# Nanobody design against a Desulfobacterales CBS domain-containing protein

Target sequence: MTIYAKDVMSTDFETIHENAPIEDAIDRILNGKVRKTGHRNISLIALDDYGQLAGVISMYDVLYHLRPDFLNYNFGAEADAFMWTGQLKGLVAALKGQKVNQLMSQNVMGASIDDHIMVILDKMIKNKYRRLPILENKRPVGVIYISDVYHHIFTTLK

Starting nanobody, numbered sequentially like the target: EVQLVESGGGLVQAGGSLGLSCSASGLTFSDYYMGWYRQAPGKQREFVARIYTSGSTDYADTVKGRFTISRDNAKNTVYLQMNSLKPEDTAVYYCSSMGGRGELYWGQGTLVTVSS

None of these binders was made or tested, so all structures and binding effects are predictions.

## The loops facing target Thr15, His17 and Asp24

Q: Binder Thr53 in CDR2 grazes target Asp24, and Gly100 in CDR3 hydrogen-bonds through its backbone to target Thr15. What do Thr53Tyr and Gly100Ser do?

A: The predicted effect is positive, and both mutations are kept. Tyr53 has no stable contact in this model, and Ser100 retains one backbone bond to Thr15. Binder Ser54 gains a hydrogen bond to Asp24, which may help, but neither mutation can be credited alone.

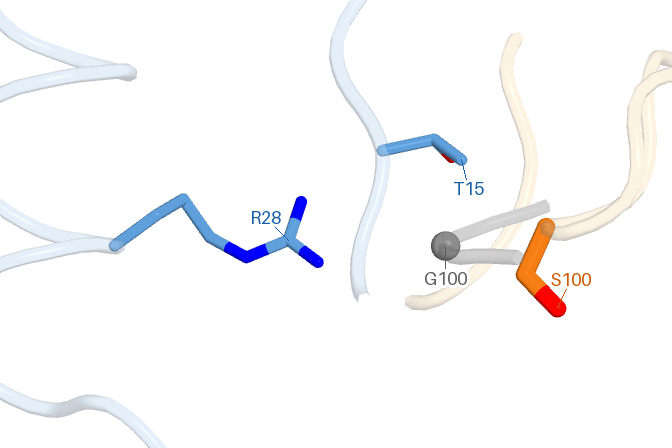
Gly100Ser near target Thr15 and Arg28, with the old side chain gray, the new one orange and target residues blue. The close-ups each come from a single predicted structure, whose polar contacts are dashed; the text follows the consensus of the predictions, so the two can differ.

Q: Binder Tyr33 in CDR1 rests against target Ile16 and His17 and bonds to the His17 backbone, while Tyr53 has no stable partner. How do Tyr33Glu and Tyr53His fare?

A: By the model, this variant is less likely to bind than the best design so far. Glu33 keeps the hydrogen bond but loses the packing, and His53 only brushes target Asp24. Either mutation could be responsible.

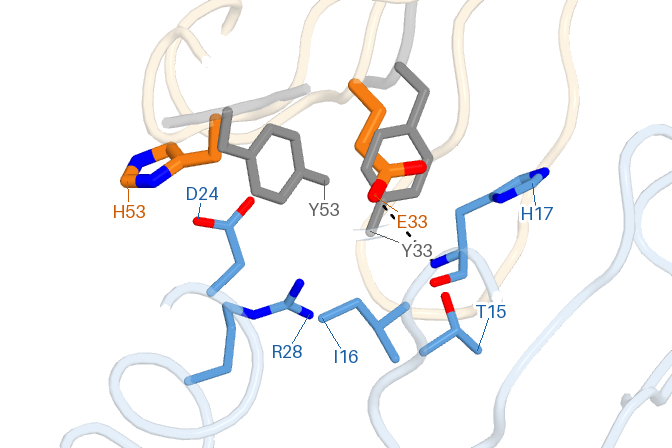
Tyr33Glu and Tyr53His near target Thr15, Ile16, His17, Asp24 and Arg28.

Q: What if Tyr33Asp alone replaces that ring on target Ile16 and His17?

A: The model finds binding more likely, so Asp33 is carried forward. It only skims target Arg28, but binder Tyr37 regains contact with target Asp49, and binder Arg45 bonds to target Tyr50. The shorter side chain may let the framework settle against the target.

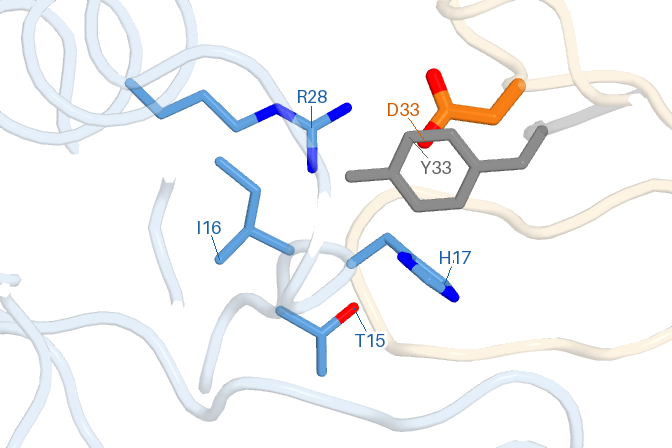
Tyr33Asp near target Thr15, Ile16, His17 and Arg28.

Q: Binder Tyr53 now packs against target Asp24 and Arg28 and hydrogen-bonds to Asp27, while Ser100 bonds to target Thr15. What follows from the reversions Tyr53Thr and Ser100Gly?

A: Their predicted effect is negative. Gly100 keeps the backbone bonds, whereas Thr53 scarcely reaches Arg28. Losing the tyrosine's hold on this helix is the likelier cause.

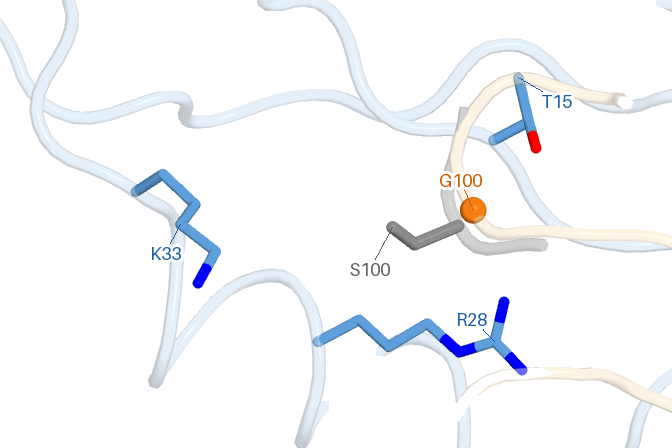
Ser100Gly near target Thr15, Arg28 and Lys33.

## Around target His17, Asp49 and Tyr50

Q: Binder Arg50 in CDR2 packs on and hydrogen-bonds to target His17 and forms a salt bridge with Asp49. Binder Leu104 in CDR3 lies against target Tyr50. What happens with Arg50Asn and Leu104Gln?

A: The design becomes far less likely to bind, by the model. Asn50 still bonds to His17, and Gln104 bonds to target Arg139 and the Asp49 backbone. These polar contacts apparently cannot replace the salt bridge and nonpolar packing.

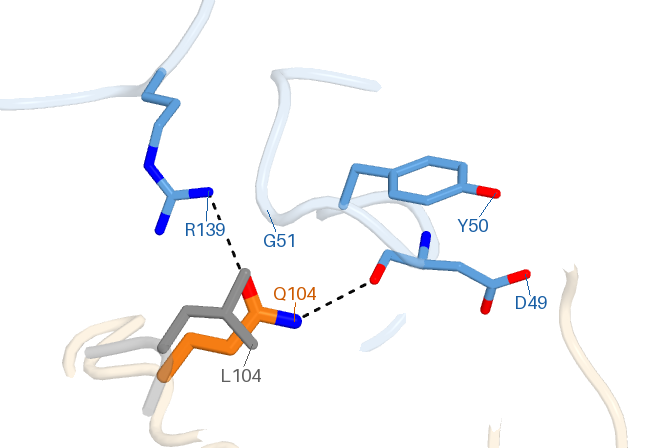
Leu104Gln near target Asp49, Tyr50, Gly51 and Arg139.

Q: Binder Tyr52 in CDR2 covers target His17, Ala20 and Pro21 and bonds to the backbone of Asn19 and Ala20. With Leu104 still on target Tyr50, what do Tyr52Arg and Leu104Arg bring?

A: The predicted effect is strongly negative. The model cannot place the binder reliably, so there are no new contacts to read. Flexible, charged side chains may suit these packing sites poorly.

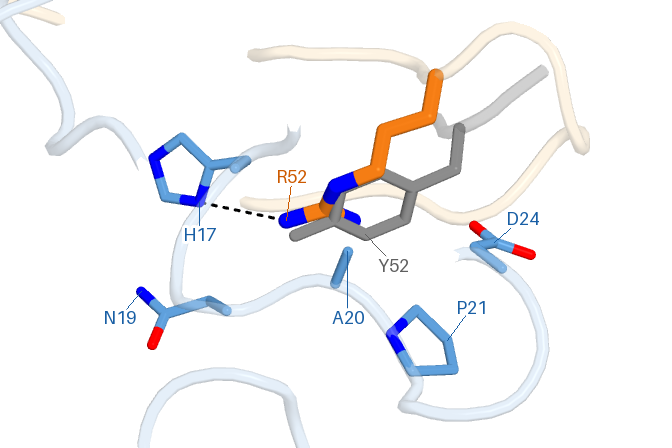
Tyr52Arg near target His17, Asn19, Ala20, Pro21 and Asp24.

## CDR3 and the other loops

Q: Binder Ser100 holds target Thr15 through its backbone. What does Ser100Pro do?

A: It has a positive predicted effect and joins the best design so far. Pro100 keeps the Thr15 bonds, and binder Asp58 regains a salt bridge with target Lys99. Proline restricts backbone motion, so it may hold the loop in a suitable shape.

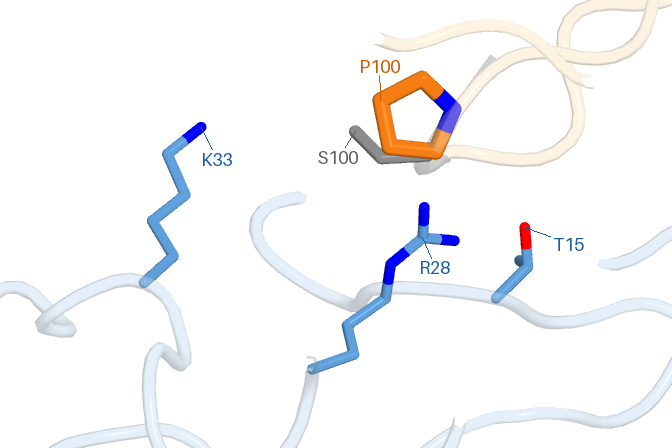
Ser100Pro near target Thr15, Arg28 and Lys33.

Q: Binder Tyr53 contacts target Asp24, Asp27 and Arg28, and Pro100 bonds to target Thr15. How does Tyr53Thr with Pro100Tyr compare?

A: Binding is much less likely in the model. Tyr100 preserves the backbone bonds but adds no contacts, and Thr53 loses touch with the helix. Lost helix contacts and a looser loop could both contribute.

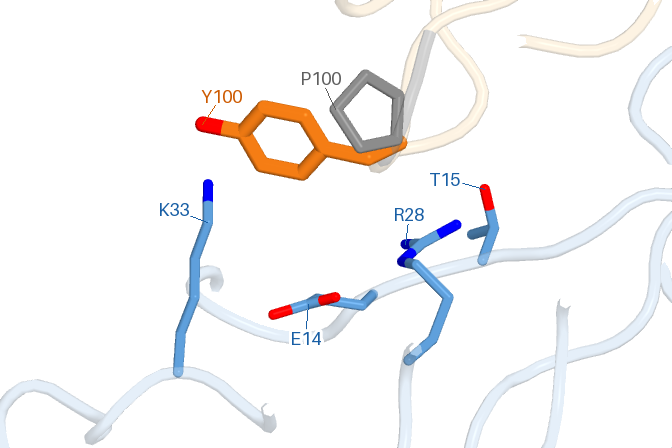
Pro100Tyr near target Glu14, Thr15, Arg28 and Lys33.

Q: Binder Met34 in CDR1 has no lasting contact with the target. Does Met34Asn matter?

A: The predicted effect is negative. Asn34 makes no contact either, though binder Tyr52 loses its bond to target Ala20. This position usually points into the nanobody core, where a polar residue might unsettle the loops.

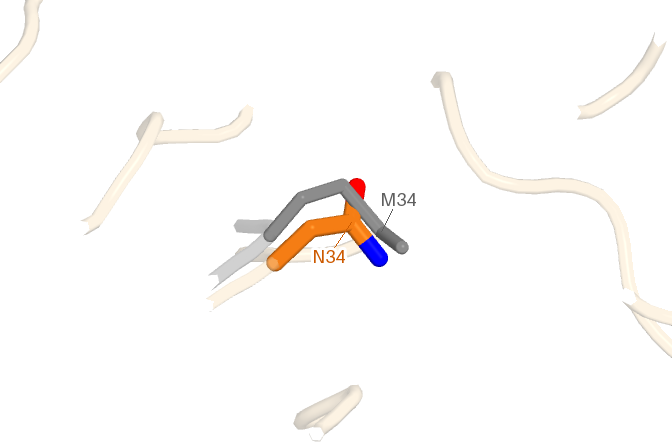
Met34Asn, with no target residue close enough to be drawn.

Q: Binder Gly102 in CDR3 makes a backbone hydrogen bond to target Thr15. What comes of Gly102Thr?

A: The model rates it far less likely to bind. Thr102 packs against target Phe13 and Pro140, but its Thr15 bond disappears, as do one from binder Pro100 and the packing of Leu104 on target Tyr50. Branching close to the backbone may distort the loop.

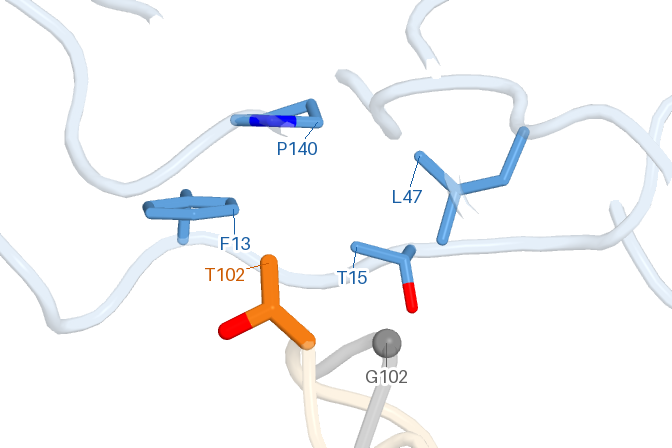
Gly102Thr near target Phe13, Thr15, Leu47 and Pro140.

## CDR2, from target His17 to Arg28

Q: Binder Tyr52 both packs and hydrogen-bonds along the target stretch from His17 to Pro21. What is the effect of Tyr52Ile?

A: It is predicted to be strongly negative, and no dependable binding pose emerges. Isoleucine lacks the flat ring and the hydroxyl, suggesting that hydrophobicity alone is not enough here.

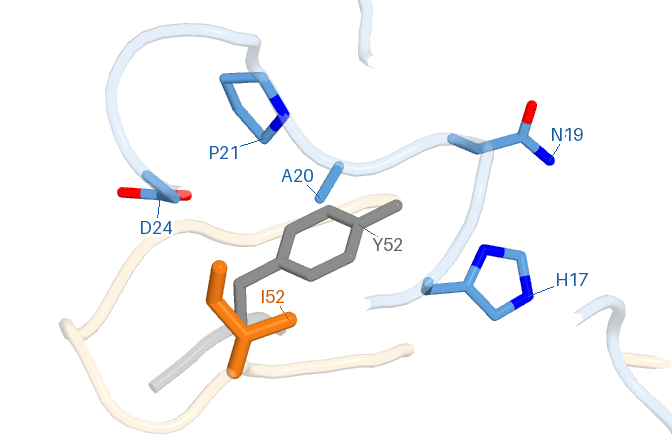
Tyr52Ile near target His17, Asn19, Ala20, Pro21 and Asp24.

Q: Binder Arg50 links target His17 and Asp49, and Ser54 hydrogen-bonds to target Asp24. How do Arg50Ile and Ser54Thr fare?

A: This pair is much less likely to bind, according to the model, which leaves the binder's placement uncertain. Isoleucine cannot form the salt bridge, but the blame cannot be assigned from this trial.

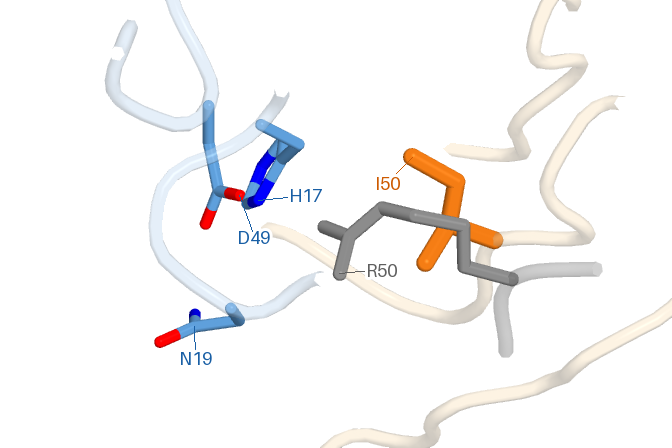
Arg50Ile near target His17, Asn19 and Asp49.

Q: Binder Tyr53 lies on target Asp24 and Arg28, with hydrogen bonds to Asp27 and the Asp24 backbone. What about Tyr53Ile alone?

A: The predicted effect is negative. Ile53 keeps no consistent contact, so this helix seems to reward tyrosine's reach and hydroxyl.

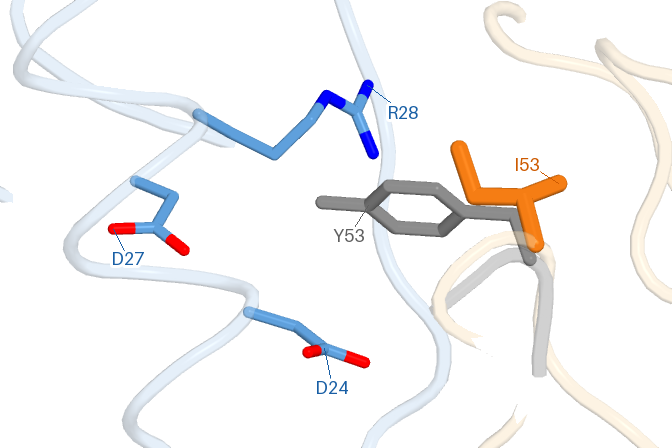
Tyr53Ile near target Asp24, Asp27 and Arg28.

Q: The hydroxyl of binder Ser54 bonds to target Asp24. What does Ser54Thr do by itself?

A: Modelled binding becomes far less likely. Thr54 keeps the bond and packs on Asp24, while binder Tyr53 loses its packing there. The extra methyl may crowd the site, though the contacts hardly explain so large a drop.

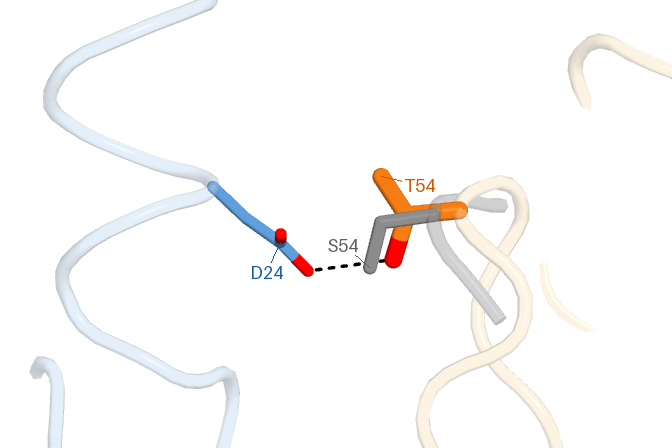
Ser54Thr beside target Asp24.

## The edges of CDR1 and CDR3

Q: Binder Asp31 in CDR1 lightly touches target Arg28, and Gly102 bonds to target Thr15. What do Asp31Glu and Gly102Asn yield?

A: By the model, the design is more likely to bind, and both mutations stay. Glu31 has no stable contact. Asn102 keeps the backbone bond to Thr15, packs against target Phe13 and Thr15, and bonds to the Pro140 backbone. Unlike threonine, it may fill this space without distorting the loop, though it was never tried alone.

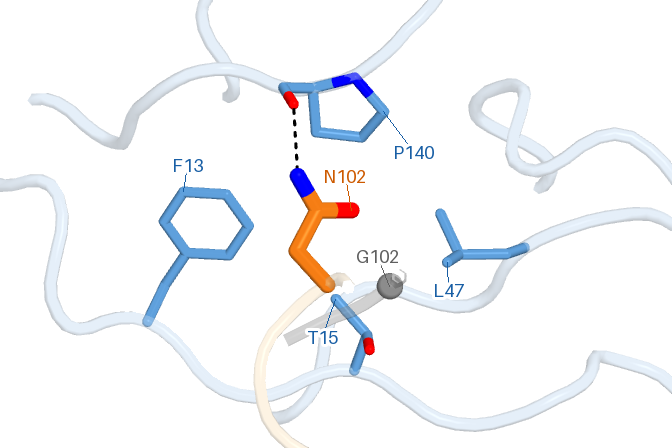
Gly102Asn near target Phe13, Thr15, Leu47 and Pro140.

## The whole interface

The best design overall carries Asp31Glu, Tyr33Asp, Thr53Tyr, Gly100Pro and Gly102Asn. It has a confidently modelled interface and is predicted to be far more likely to bind than the start.

Final sequence: EVQLVESGGGLVQAGGSLGLSCSASGLTFSEYDMGWYRQAPGKQREFVARIYYSGSTDYADTVKGRFTISRDNAKNTVYLQMNSLKPEDTAVYYCSSMGPRNELYWGQGTLVTVSS

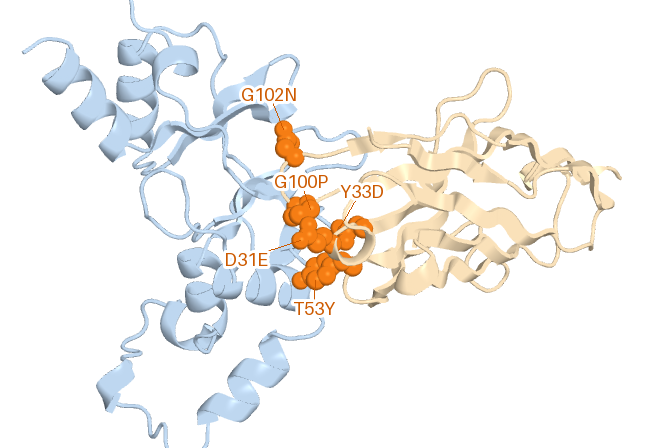
The final complex, with the target pale blue, the binder pale orange and side chains that differ from the start as orange spheres.

In CDR2, the predictions favor Tyr52 over the target's Asn19–Pro21 loop, Tyr53 along its Asp24–Arg28 helix, and a small Ser54 bonding to Asp24. They also support a long, positive Arg50 between target His17 and Asp49 and a nonpolar Leu104 on target Tyr50, although neither was changed alone. Binder Tyr37, Arg45 and Asp58 add contacts with target Asp49, Tyr50 and Lys99, respectively.

In CDR3, they favor backbone bonding to target Thr15, with a rigid Pro100 and probably an Asn102 reaching target Phe13 and Pro140. At binder position 33, a short aspartate is preferred to tyrosine, despite the nearby like charge of target Asp24.

The model argues against isoleucine at binder positions 52 and 53, threonine at 54 and 102, and asparagine at 34. A new contact is a poor trade when it displaces those already holding the loops in place.